# Designing a minibinder for a PilZ domain protein

The target is a PilZ domain-containing protein from Desulfobacterales, possibly just one domain of it.

Target sequence: MNFEARRFRKNTRTTVWPDIRATLKIIDPYSDKRKALTIQGRVNDLGGAGMFLLTDESVPVPAKADIIIDFDSGNSPELVLTARGEIVRRTSRGVGLRFTAIDMSDLQRCILARMNR

Starting binder, 68 residues: MSETREEIVQKFLNPLRLLLEFYEAFGMSEEEITKALQKMFTEFSKSADPEDVELGRKKFKEFLREFQ

The target's site combines a largely nonpolar helix face (Met104, Leu107, Gln108, Ile111, Leu112, Met115) with Trp17 and two strand-and-loop stretches, Leu46 to Ala49 and Phe99 to Ile102. The binder covers it mainly with its first helix, helped by its second.

All structures and effects on binding described here are computed, not measured. Each mutant is built from and compared with the current lead, initially the starting binder. Edits always name binder residues.

## 1. E21D+M28Y

Problem: Binder Glu21 grazes target Arg13 and Leu46 to Gly48, while Met28, in a binder loop, has no lasting contact. What does E21D+M28Y do?

Solution: It is predicted to improve binding and becomes the current lead. Asp21 hydrogen-bonds to the backbone of target Gly48, and Tyr28 rests against target Met104. Either new contact could explain the gain.

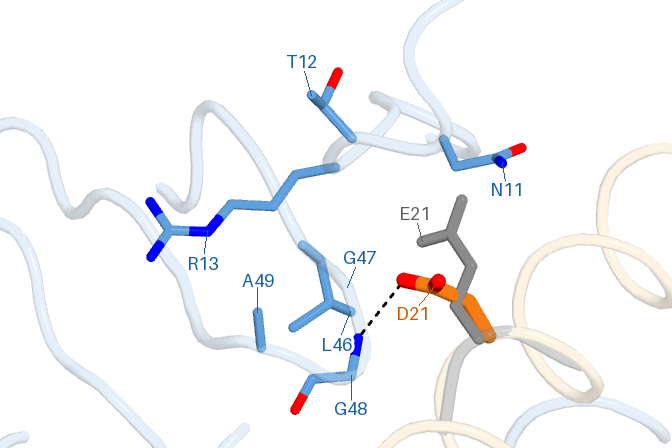
E21D, with the old side chain gray, the new one orange, and target residues including Arg13 and Gly48 blue. The close-ups each come from a single predicted structure, whose polar contacts are dashed; some don't hold up in repeat predictions, and the text doesn't count them.

## 2. D21P+F26R

Problem: In the binder's first helix, Asp21 bonds to target Gly48, and Phe26 covers target Phe99 to Ile102 and Met104. How does D21P+F26R fare?

Solution: The pair is predicted to destabilize the complex severely. Pro21 loses the hydrogen bond. Arg26 makes its own to target Gly48 but leaves target Phe99 to Ala101. Proline may distort the helix, and a charge may suit this nonpolar patch poorly.

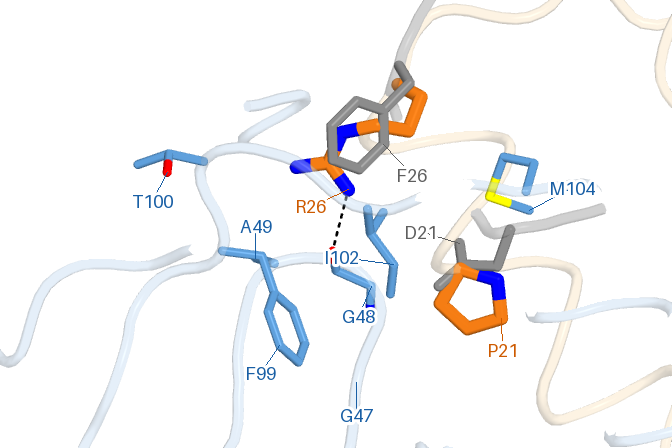
D21P+F26R near target Gly48, Phe99, Ile102 and Met104.

## 3. Y23F+F44K

Problem: Binder Tyr23 touches target Met104, and second-helix Phe44 touches target Met115. What follows from Y23F+F44K?

Solution: This mutant is predicted to impair binding. Phe23 meets target Met104 and Gln108, but binder Phe22 and Phe26 lose target Met104. Lys44 trades target Met115 for a hydrogen bond to target Asn116. The lost packing around both methionines may outweigh that bond.

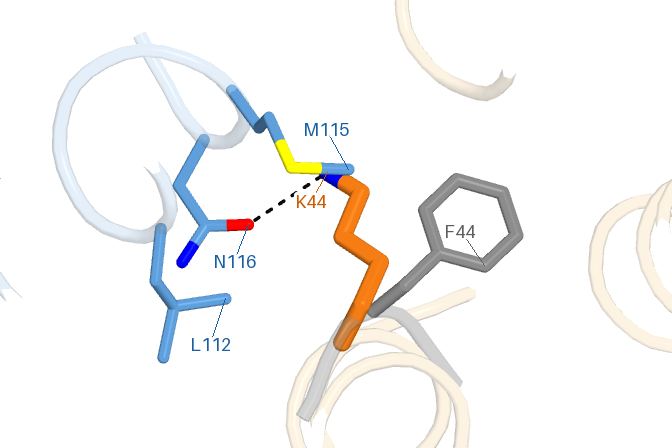
F44K beside target Leu112, Met115 and Asn116.

## 4. F26M+Y28W

Problem: Binder Phe26 spans target Phe99 to Ile102 and shares target Met104 with binder Tyr28. Does F26M+Y28W matter?

Solution: It is predicted to be harmless, though no advance, so the current lead stays. Met26 keeps only target Met104, and Trp28 finds no consistent partner. The thinner contacts do not explain the unchanged outcome.

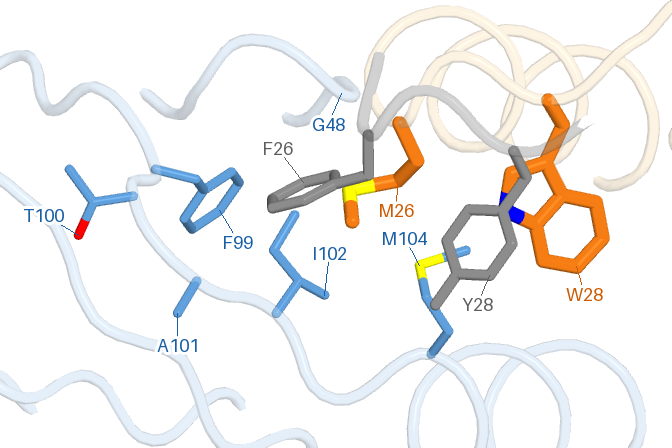
F26M+Y28W with target Phe99, Ile102 and Met104.

## 5. D21E+Y23E

Problem: Binder Asp21 bonds to target Gly48, and binder Tyr23 leans on target Met104. What happens with D21E+Y23E?

Solution: The edits are predicted to be very harmful, and the binder can no longer be placed reliably. The starting binder accommodates Glu21, so suspicion falls on Glu23, a charge beside a nonpolar side chain, although neither edit is tested alone.

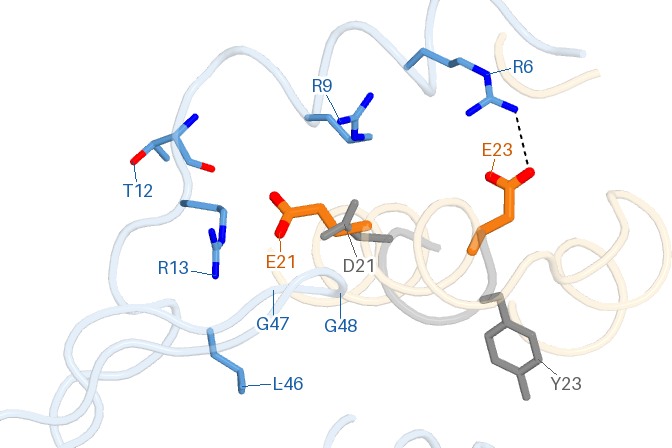
D21E+Y23E with target Arg9, Arg13 and Leu46 to Gly48.

## 6. P15A

Problem: Pro15, within the binder's first helix, contacts target Trp17 and Met115. What is the effect of P15A?

Solution: Alanine is predicted to stabilize the complex and joins the current lead. Ala15 keeps target Met115. Binder Leu18 shifts from target Leu46 to target Trp17, and binder Lys11 gains a hydrogen bond to the backbone of target Arg117. Unlike proline, alanine can donate a backbone hydrogen bond, so a more regular helix plausibly seats these neighbours better.

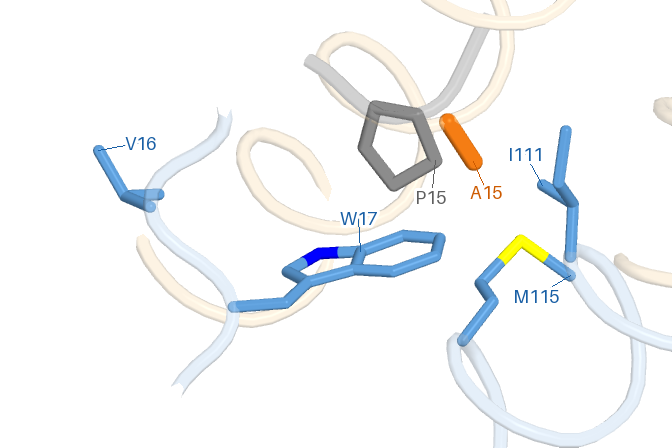
P15A among target Val16, Trp17, Ile111 and Met115.

## 7. E24S+F26Y

Problem: Binder Glu24 only brushes target Lys10, whereas binder Phe26 lies across target Phe99 to Ile102 and Met104. How does E24S+F26Y compare?

Solution: It is predicted to impair binding. Ser24 skims target Arg6. Tyr26 hydrogen-bonds to the backbone of target Gly48 but leaves target Phe99 to Ala101, and binder Leu19 loses target Leu107. Met26 sheds those same position 26 contacts harmlessly, so the added hydroxyl or the missing Glu24 charge may matter more.

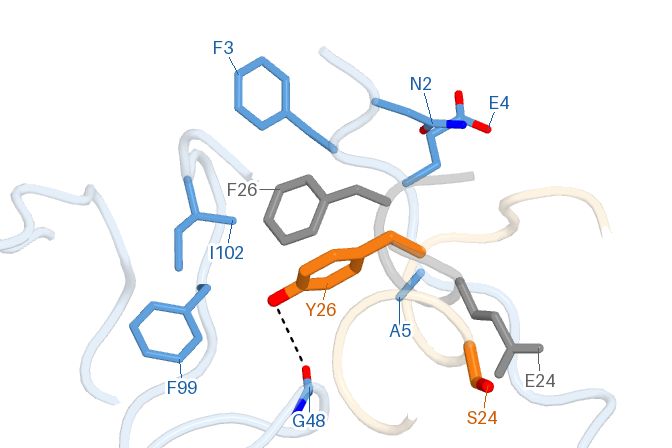
E24S+F26Y with target residues including Gly48, Phe99 and Ile102.

## 8. F12Y+A25S

Problem: In the binder's first helix, Phe12 meets target Met115 and Ala25 meets target Gly48. What comes of adding a hydroxyl to each with F12Y+A25S?

Solution: Together they are predicted to be harmful. Both keep their partners, and binder Met40 gains target Met115, so the contacts offer no explanation. Partly burying polar groups without hydrogen-bond partners is one possible cost.

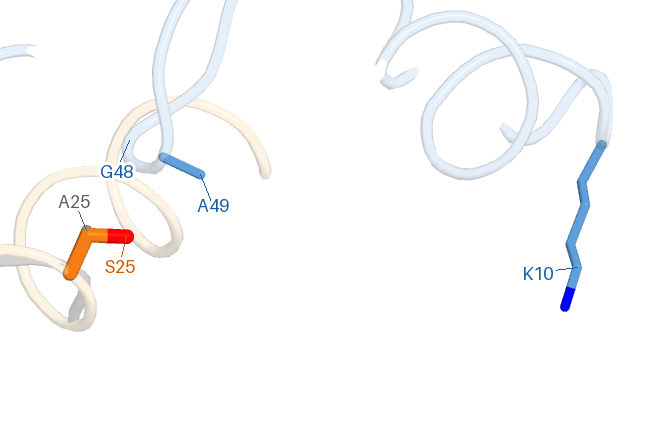
A25S near target Lys10, Gly48 and Ala49.

## 9. L19S

Problem: Binder Leu19 sits against Leu107, Gln108 and Ile111 on the target helix. What does L19S do?

Solution: Serine is predicted to destabilize the complex. It hardly reaches target Gln108 and Ile111 and loses target Leu107, although binder Tyr23 gains a hydrogen bond to target Gln108. The small polar side chain probably leaves a hydrophobic space unfilled.

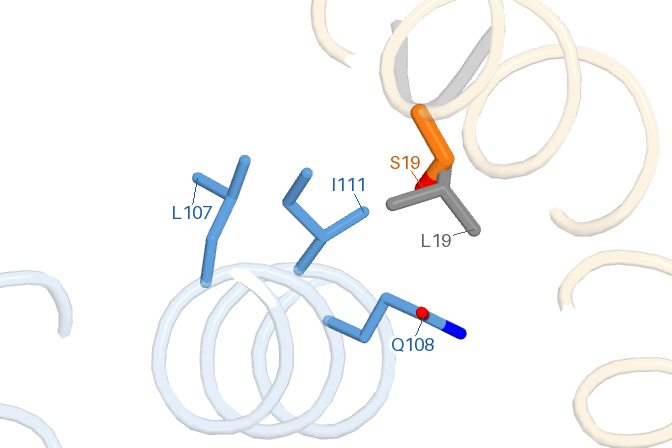
L19S facing target Leu107, Gln108 and Ile111.

## 10. L19I

Problem: Binder Leu19 again starts against target Leu107, Gln108 and Ile111. What about L19I?

Solution: Binding is predicted to stay about the same, and the current lead keeps leucine. Ile19 reaches the same target residues. Taken with serine, this suggests that nonpolar bulk matters more here than exact branching.

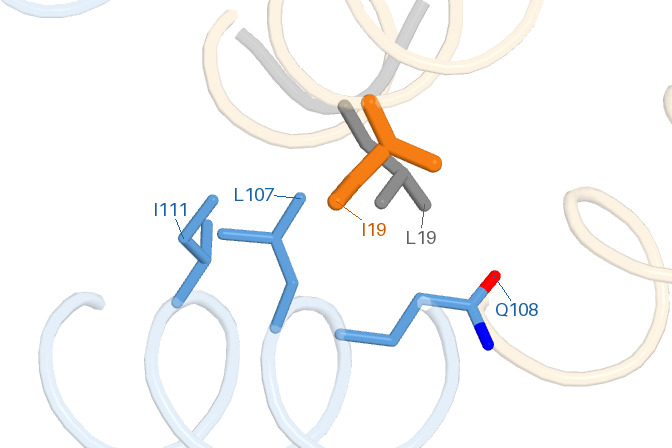
L19I facing target Leu107, Gln108 and Ile111.

## 11. F22E+E43L

Problem: Binder Phe22 nestles among target Leu46 to Gly48, Phe99, Ile102, Met104 and Leu107. Binder Glu43, in the second helix, touches target Leu112. How does F22E+E43L turn out?

Solution: This mutant is predicted to impair binding greatly, leaving no trustworthy arrangement to inspect. Putting a carboxylate in a hydrophobic pocket is the likelier cause, but Leu43 may contribute.

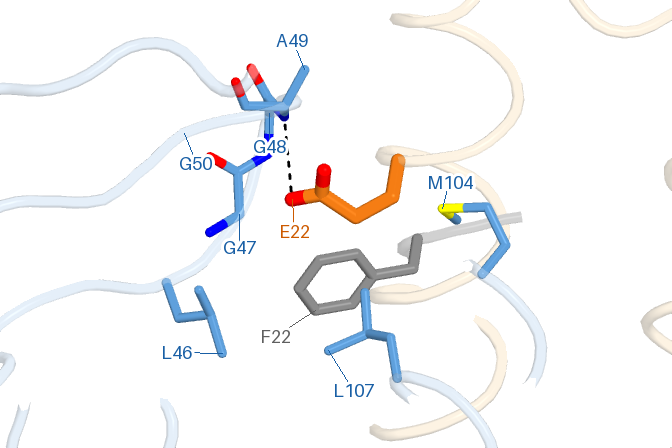
F22E with target Leu46, Gly48, Met104 and Leu107.

## 12. K39V+E62K

Problem: Lys39, in the binder's second helix, lies against target Gln108. Glu62, in its third, has no persistent target contact. What does K39V+E62K bring?

Solution: The pair is predicted to be helpful, and both edits enter the current lead. Val39 only grazes target Gln108, and Lys62 has no regular partner. The contacts do not account for the gain, and neither edit can be credited alone.

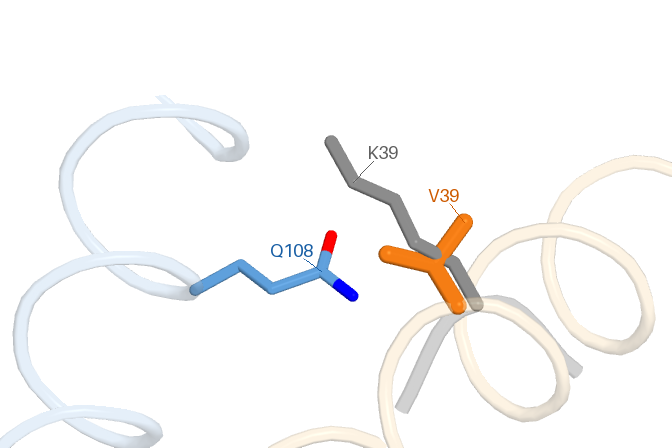
K39V beside target Gln108.

## 13. N14D

Problem: Asn14, in the binder's first helix, has no sustained contact with the target. Does N14D make a difference?

Solution: The edit is predicted to be harmless but brings no gain, so it is not kept. Asp14 just brushes target Val16, probably too peripheral a contact to matter.

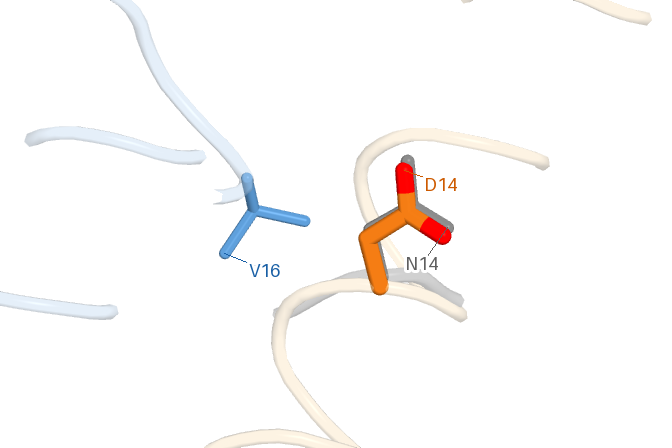
N14D near target Val16.

## 14. A15L+E24W

Problem: In the current lead, binder Ala15 touches target Trp17 and Met115, and binder Glu24 forms a salt bridge with target Arg9. What results from A15L+E24W?

Solution: It is predicted to destabilize the complex strongly. Leu15 adds target Ile111, while Trp24 exchanges the salt bridge for contact with target Phe8. The backbone of binder Ala36 loses its hydrogen bond to target Gln108. Crowding at position 15 or the lost polar contacts could be responsible.

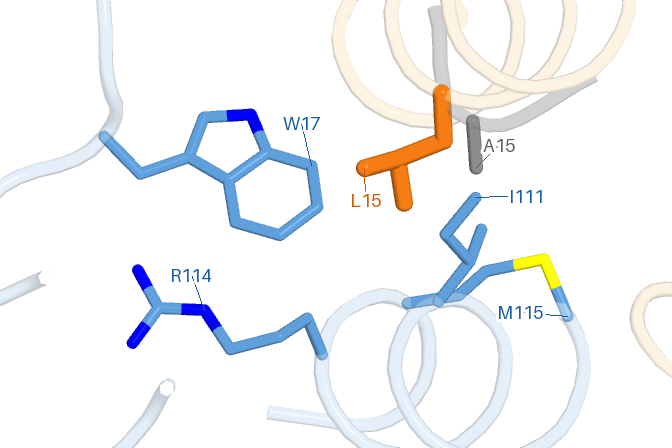
A15L among target Trp17, Ile111, Arg114 and Met115.

## 15. A15G+F22I

Problem: Binder Ala15 contacts target Trp17 and Met115, and binder Phe22 contacts target Leu46 to Gly48, Phe99, Ile102 and Leu107. How does A15G+F22I fare?

Solution: These edits are predicted to impair binding. Gly15 makes only faint contact. Ile22 reaches target Ile102, Met104 and Leu107 but not the rest of the pocket, and binder Asp21 loses its bond to target Gly48. Glycine may loosen the helix, and isoleucine may underfill the pocket.

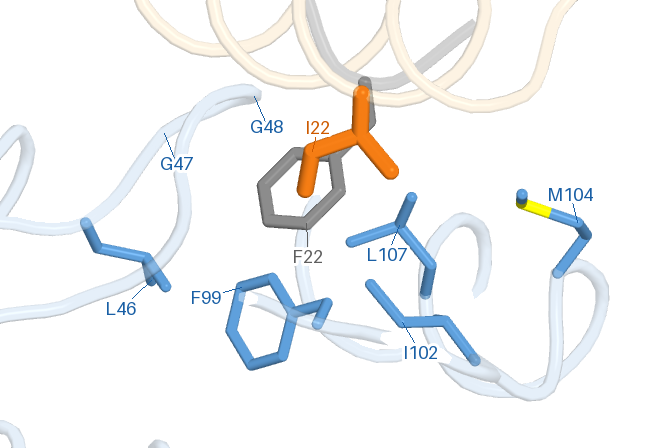
F22I among target Leu46, Gly48, Phe99, Ile102 and Leu107.

## 16. L18I+E43Q

Problem: Binder Leu18 rests on target Trp17 and Ile111, and binder Glu43 on target Leu112. What is the effect of L18I+E43Q?

Solution: The combination is predicted to be very harmful. Both residues keep their partners and binder Asn14 gains target Val16, which leaves the drop unexplained. Isoleucine's branching near the backbone or the lost negative charge might be involved.

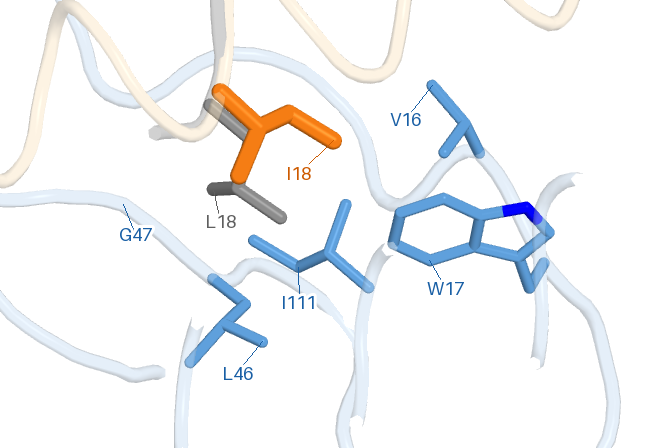
L18I with target Val16, Trp17, Leu46 and Ile111.

## The resulting design

The best design is mutant 12, carrying P15A+E21D+M28Y+K39V+E62K. Together these edits are predicted to improve binding greatly over the start, with a confidently modelled interface.

Final binder: MSETREEIVQKFLNALRLLLDFYEAFGYSEEEITKALQVMFTEFSKSADPEDVELGRKKFKKFLREFQ

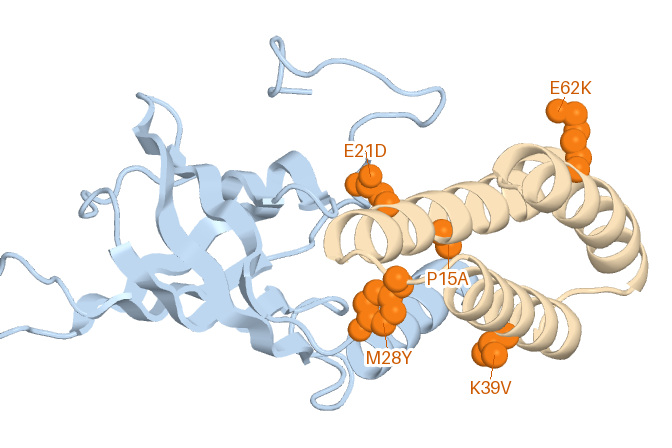
The whole complex, with the target pale blue, the binder pale orange, and side chains that differ from the start as orange spheres.

## What this target wants

The predictions favor a nonpolar face on the binder's first helix. Phe22 fills the pocket lined by target Leu46, Phe99, Ile102 and Leu107. Leucine or isoleucine at 19 covers the target helix, while Leu18 and a small, helix-friendly Ala15 meet target Trp17. Position 26 suits phenylalanine, with methionine tolerated in one pairing. From the second helix, Met40, Glu43 and Phe44 cover target Leu112 and Met115.

Around this core, the favored design has Asp21 bonding to target Gly48, Glu24 pairing with target Arg9, and Tyr23 and Tyr28 on target Met104. Val39 and Lys62 are favored together, for unclear reasons.

The predictions argue most directly against proline at 15 and serine at 19. Paired edits also caution against charge at 22, 23, 26 or 44, proline at 21, glycine or leucine at 15, added hydroxyls at 12, 25 or 26, and replacing Leu18, Phe22, Glu24 or Glu43.